# A helical minibinder against a clostridial GNAT family N-acetyltransferase

The binder covered a surface of a GNAT family N-acetyltransferase from Clostridia where a helix lies beside β-strands and their adjoining loops. The site combined aromatic and aliphatic side chains with several charged ones.

Target sequence: MNIRFAEIKDRELLISYDKHISKEEMRNIIQQSRIILVEDHNQFVGWLRYNLFWDHTPFINMLYILEEYRGKGFGRQVVEFWENEMRPQEASV

Starting binder, 89 residues: SEEEEKEELRKQIFDVIKKMLEEAKGSDDARFFFGVFLRGMGVDEPDDDKIEEKLASIDSVEDLKQLLKAAEIARSLVLQIIEWEKEAQ

Backbone model:
């Protein structure tokens, strides 16, 4: 299992699953590190998308796990990864 | 008035949080995701007094509107997790 921030190379894949987002908007979201991908054995499993509220507080906008991967703990693991990545912003000392 | 709008928003947010708490009781993963939302808003325990205290400390209509949106999205996630668990069984 691999959990990582999306990169520009993932844009076409993500657009195929999140059809409410234009190609240009997806590029911007990826460049802002707003999407985290989940892969298992080099297979796409799902993604998490988040935004910043109050100018700096992250909240999850979207979590999607492909039907065949549901109920296997991937959703929880990507959210745990995300929360870990978000926590250090306030602990700079 | 602005004070009435803030208090109405606080009530709406509280109601969404209480619904999430109840809906999440049957699922460890849903309780985890509910906990993630509470920690994100700055509350470490699902205690009514702590939640109300935090909501009272938010003095901006715009911040309260954003938090309500975040709470509604979080509730949708809680419900989605529960549905995924049913599908996997």
């Amino acid at each position: 299992m691999n959990i990582r921030f999306a990169e520009i190379k993932d844009r076409e894949l993500l657009i195929s699953y999140d059809k409410h987002i234009s190609k240009e908007e997806m590029r911007n979201i990826i460049q802002q590190s707003r999407i985290i991908l989940v892969e298992d054995h080099n297979q796409f499993v799902g993604w998490l998308r988040y935004n910043l509220f109050w100018d700096h507080t992250p909240f999850i906008n979207m979590l999607y796990i492909l039907e065949e991967y549901r109920g296997k703990g991937f959703g929880r693991q990507v959210v745990e990864f995300w929360e870990n990545e978000m926590r250090p912003q306030e602990a700079s000392v | 008035s602005e004070e009435e709008e803030k208090e109405e928003l606080r009530k709406q947010i509280f109601d969404v949080i209480k619904k999430m708490l109840e809906e999440a009781k049957g699922s460890d993963d849903a309780r985890f995701f509910f906990g993630v939302f509470l920690r994100g808003m700055g509350v470490d325990e699902p205690d009514d007094d702590k939640i109300e205290e935090k909501l009272a400390s938010i003095d901006s209509v715009e911040d309260l509107k954003q938090l309500l949106k975040a709470a509604e999205i979080a509730r949708s996630l809680v419900l989605q997790i529960i549905e995924w668990e049913k599908e996997a069984q």

All structures and binding outcomes here were predicted, with no affinity measurements behind them.

At the start, binder helix 2 lay along the target helix from R76 to E83, while binder helix 4 ran across the strands, from target W54 to target R70. Each variant was made from the best design so far, the incumbent, and compared with it. Mutations always refer to the binder.

## The salt bridges and the strand surface

R39Y, in helix 2, lowered predicted affinity sharply. The arginine had formed a salt bridge with target E83, which the neutral tyrosine only grazed. Binder V36 also lost E83, and binder Q80 lost its hydrogen bond to the backbone of target L63, suggesting that the charge pair helped seat the whole binder.

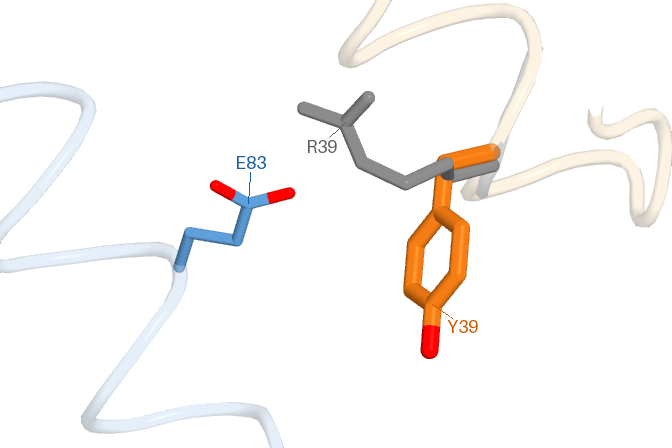
R39Y beside target E83, with the old side chain in gray, the new one in orange and target residues in blue. Dashes in these pictures mark polar contacts in a single prediction; the discussion ignores those that don't recur across predictions.

F33Y/L67I left predicted affinity about level and was not kept. In helix 2, the tyrosine retained the phenylalanine's contact with target V79 and added I60. In helix 4, isoleucine rested against target W54 as leucine had. Both mutations largely preserved the character of the side chain.

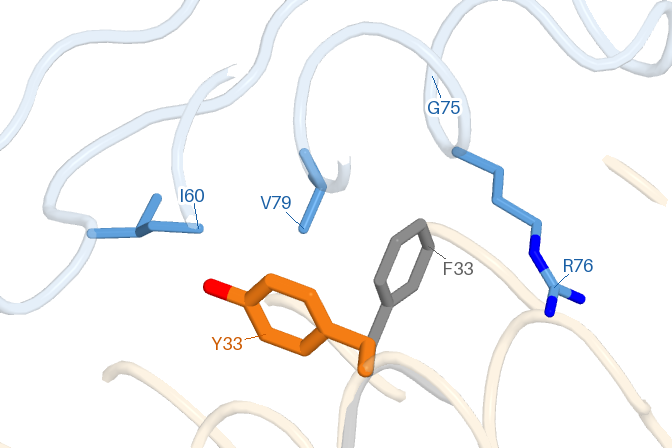
F33Y with target I60, G75, R76 and V79.

I73Y/E87Q, both in helix 4, was expected to hurt. Where isoleucine had met target N61, tyrosine spanned I60 to M62 and hydrogen-bonded to the L63 backbone, but glutamine gave up the salt bridge to target R70. Elsewhere, contacts formed with target F53 and G71, while others with F59 and I60 and a hydrogen bond to W54 disappeared.

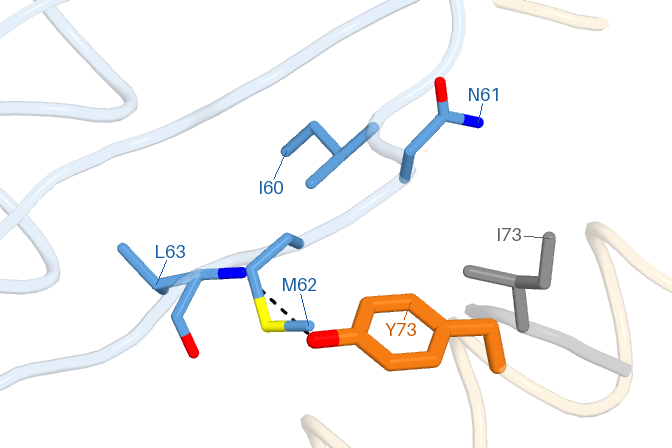
I73Y with target I60, N61, M62 and L63.

Predicted affinity was also lower for L77F/E87Q. The phenylalanine in helix 4 added target M62 to the leucine's contacts with I60 and L63, while the R70 salt bridge again broke. Binder Q66 and Q80 lost their hydrogen bonds to the target backbone, and binder W84 lost target Y64.

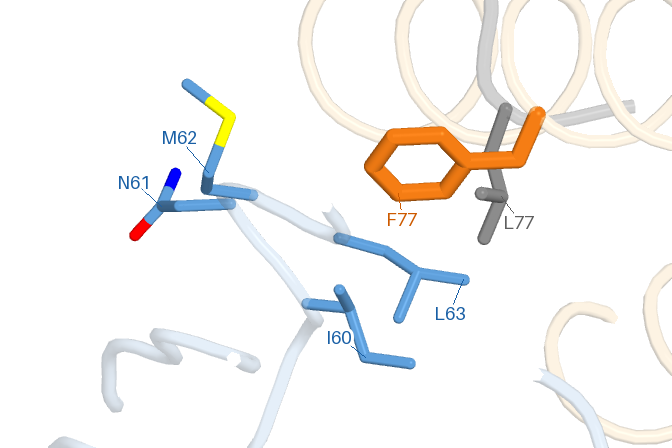
L77F with target I60, N61, M62 and L63.

L77F/E87D was likewise expected to hurt, leaving the starting design as incumbent. The ring lay over target I60 to M62 and no longer reached L63; binder I73 lost target N61, and binder Q80 its hydrogen bond. Aspartate kept the negative charge but made no lasting contact, perhaps being too short to reach target R70. Loss of that bridge could explain all three E87 variants, although none isolated it.

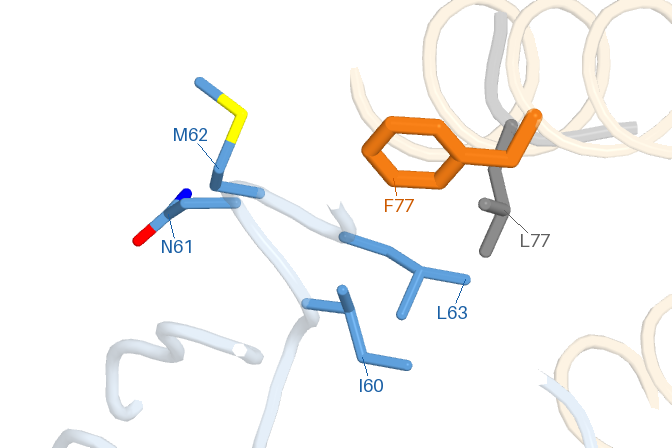
L77F beside the target strand from I60 to L63.

## Helix 2 and the aromatic patch

G40M/A70V raised predicted affinity and became the incumbent. Glycine, lacking a side chain, had scarcely reached target T57 and F59, whereas methionine extended from helix 2 to P58, F59, W82 and E83. Valine in helix 4 kept the alanine's contacts with target F53 and F59, and binder Q66 lost its hydrogen bond. Filling a largely nonpolar space plausibly helped, but the contributions of the two mutations were not separated.

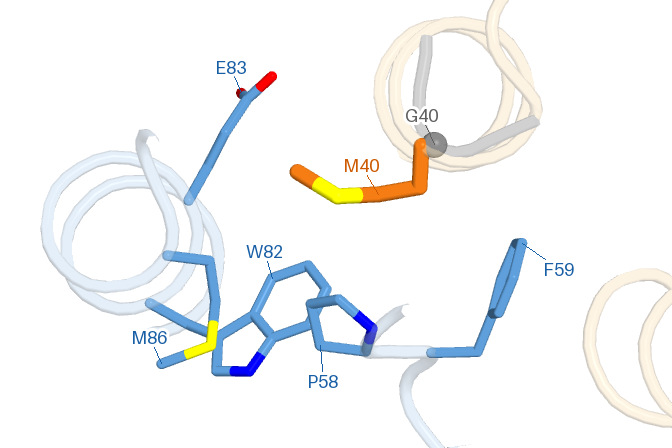
G40M with target P58, F59, W82, E83 and M86.

With M41I, predicted affinity was higher again, and the mutation was carried forward. Methionine had only skimmed target W54 and F59; isoleucine settled against F53. Binder K54 and Q66 gained contact with target W54, and Q66 recovered its hydrogen bond, although binder F37 and M40 lost target F59. The shorter, branched side chain may have let this aromatic patch fit more closely.

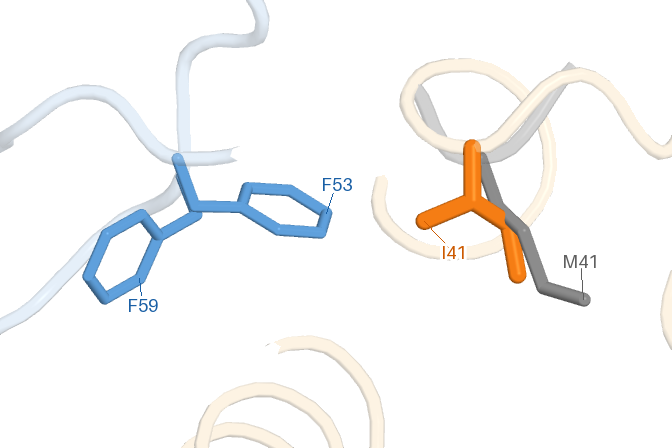
M41I with target F53 and F59.

F32I/I41P was expected to hurt severely. No reliable binding arrangement emerged, so new contacts could not be assigned. The variant removed both the ring that had covered target R76, V79 and E80 and the isoleucine against F53. Proline, which lacks a backbone amide hydrogen, may also have distorted helix 2.

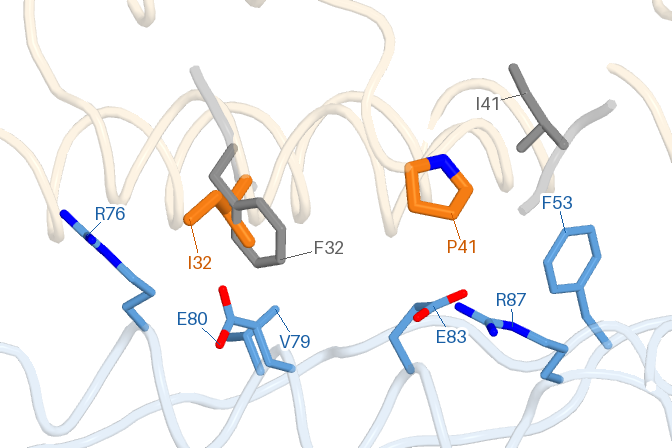
F32I/I41P with target F53, R76, V79, E80, E83 and R87.

## Helix 4 and positions outside the interface

D63K made no appreciable difference to predicted affinity and was set aside. Both residues, in helix 4, lay against target W54 and hydrogen-bonded to it through their own backbone, which probably explains why charge reversal was tolerated.

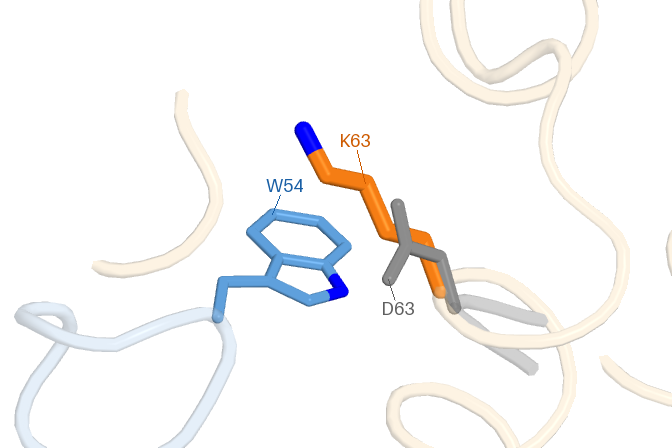
D63K beside target W54.

I13T was also neutral in the prediction, and the incumbent stood. Neither residue at this helix 1 position made sustained contact with the target.

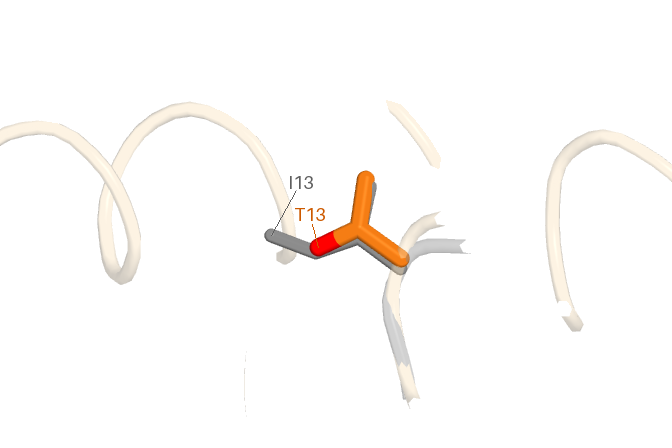
I13T, with no target residue near enough to be drawn.

A74T/L77N, in helix 4, was expected to help and replaced the incumbent. Neither alanine nor threonine engaged the target, and asparagine traded the leucine's contact with target I60 for a glancing approach to I60 through L63. Binder I41 gained target W54 and binder I81 gained L63, while binder V36 lost V79. The mutated residues' own contacts did not explain the gain; a small shift in seating is one possibility.

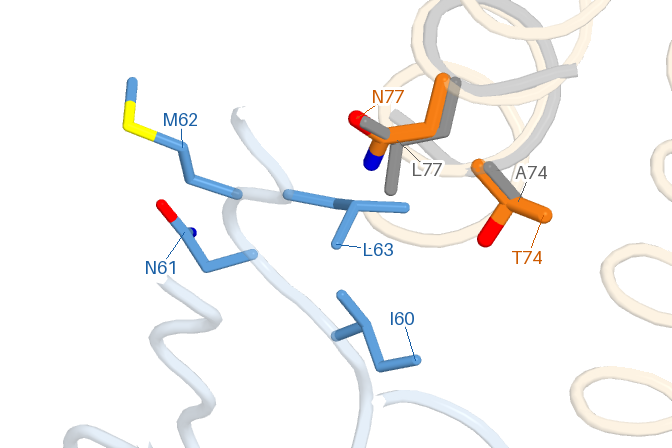
A74T/L77N with target I60, N61, M62 and L63.

A24S/Q66E left predicted affinity essentially unchanged and was not adopted. Position 24, in helix 1, stayed out of the interface. Glutamate, similar in shape to glutamine, kept the contact and backbone hydrogen bond with target W54, although binder I41 lost target F53.

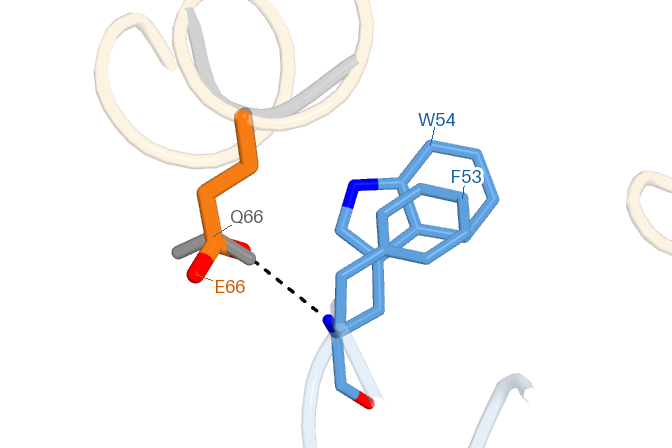
Q66E with target F53 and W54.

Nor did D47S/Q66E move the prediction or displace the incumbent. Loop position 47 was free of steady target contacts before and after, and glutamate again preserved the interactions with target W54.

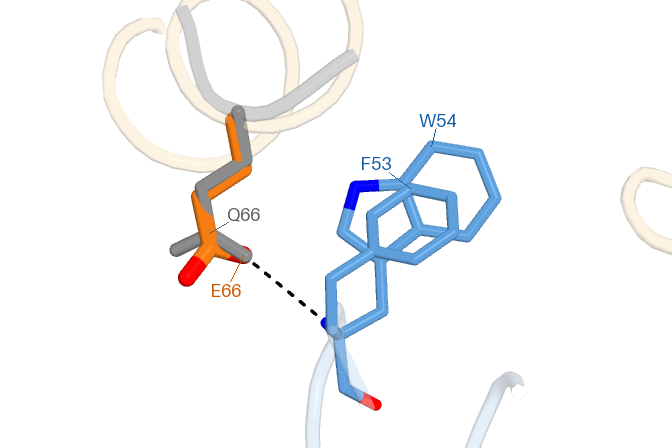
Q66E beside target F53 and W54.

D63K/Q66E was expected neither to help nor to hurt, and was dropped. Lysine retained the aspartate's interactions with target W54, while glutamate stayed against W54 without the hydrogen bond. That bond therefore appeared dispensable in this setting.

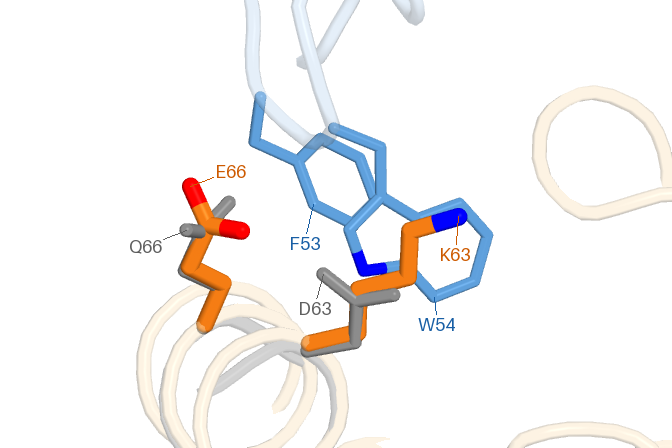
D63K/Q66E with target F53 and W54.

## The target helix and the binder's periphery

For R39W, predicted affinity was lower than the incumbent's. Tryptophan lay against target E83 and R87 but could not reproduce the salt bridge. Binder V36, I41 and K54 lost target E83, F53 and W54, respectively. As with tyrosine, aromatic bulk seemed a poor substitute for positive charge.

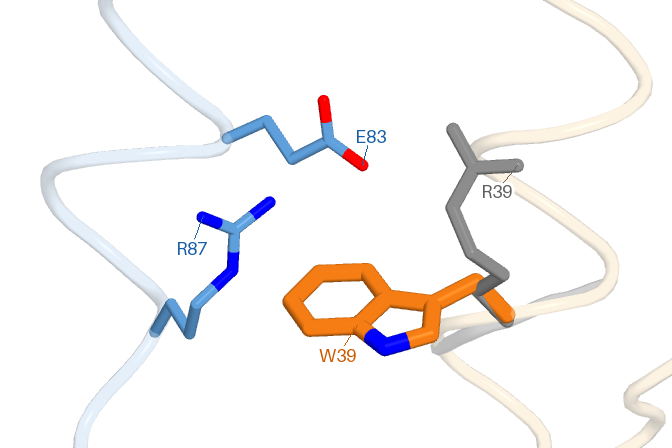
R39W with target E83 and R87.

F33L/L67Y brought a large fall in predicted affinity. In the incumbent, F33 contacted target I60 and V79, whereas the smaller leucine only brushed I60. Tyrosine at 67 kept target F53 but lost W54. Binder M40 also shifted from target P58 and W82 toward T57, and binder I41 lost F53. Either mutation could have unsettled this hydrophobic packing.

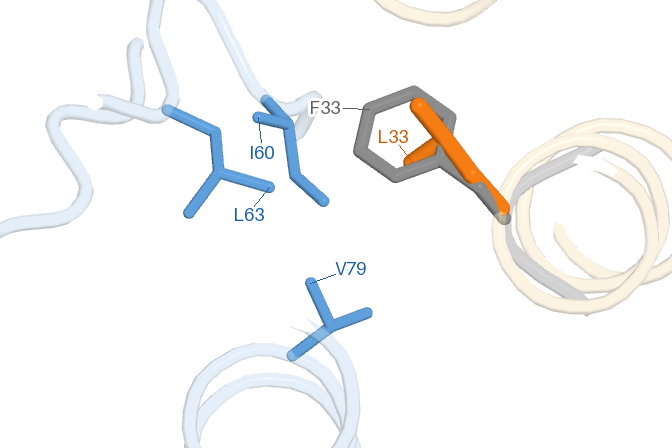
F33L with target I60, L63 and V79.

D28P/Q66E roughly matched the incumbent in predicted affinity and was not retained. Proline, like aspartate, made only marginal contact with target R76, and glutamate maintained the interactions with target W54. Position 28 lies near the start of helix 2, where proline is generally easier to accommodate.

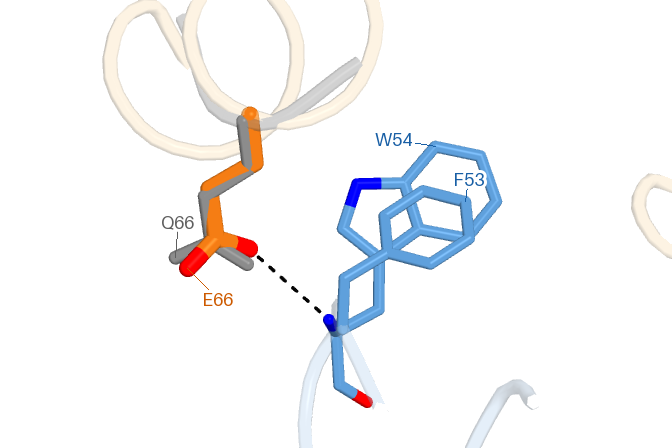
Q66E near target F53 and W54.

F14L/S76R had no clear effect on predicted affinity, so the incumbent remained. Neither binder position, in helices 1 and 4 respectively, engaged the target before or after mutation.

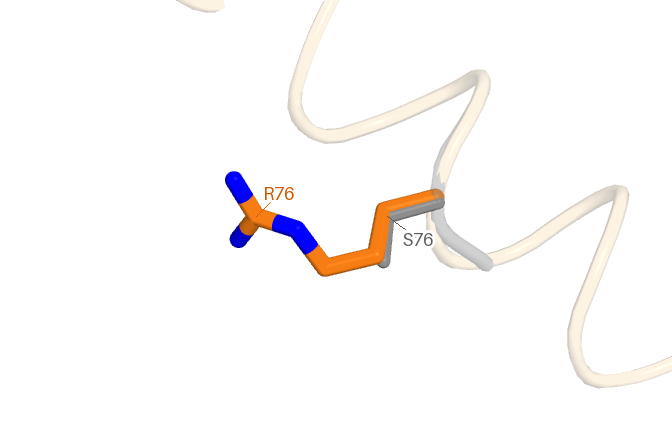
Binder mutation S76R, with no target residue near enough to be drawn.

## The interface as a whole

The best design carried G40M/M41I/A74T/L77N. Its predicted affinity was far higher than that of the starting design, and its interface was modelled with confidence.

Final sequence: SEEEEKEELRKQIFDVIKKMLEEAKGSDDARFFFGVFLRMIGVDEPDDDKIEEKLASIDSVEDLKQLLKVAEITRSNVLQIIEWEKEAQ

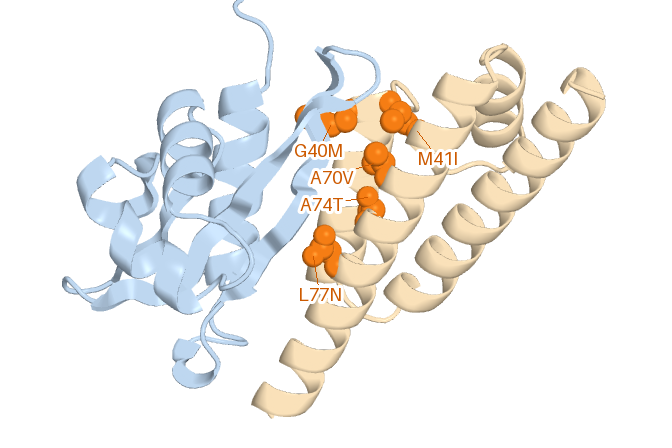
The final complex, with the target in pale blue, the binder in pale orange and side chains that differ from the start as orange spheres.

The predictions favored a hydrophobic interface flanked by charge pairs. On binder helix 2, this meant aromatic F32 and F33 around target V79, V36 and a long nonpolar M40 against target W82, and branched I41 at target F53 and W54. On helix 4, aliphatic L67 and V70 covered the aromatic patch, while I73, Q80, I81 and W84 followed the target strand, with Q80 bonding to its backbone. Binder D29, R39 and E87 paired with target R76, E83 and R70, respectively. Only the preferences for R39 and I41 rested on single mutations; the others, including polar T74 and N77, came from paired mutations or contacts alone.

Binder positions 63 and 66 tolerated changes in charge. The predictions disfavored aromatics at 39 and, with the uncertainty of paired mutations, neutralizing or shortening E87, shrinking F32 or F33, placing proline at 41, and introducing rings at 67, 73 or 77.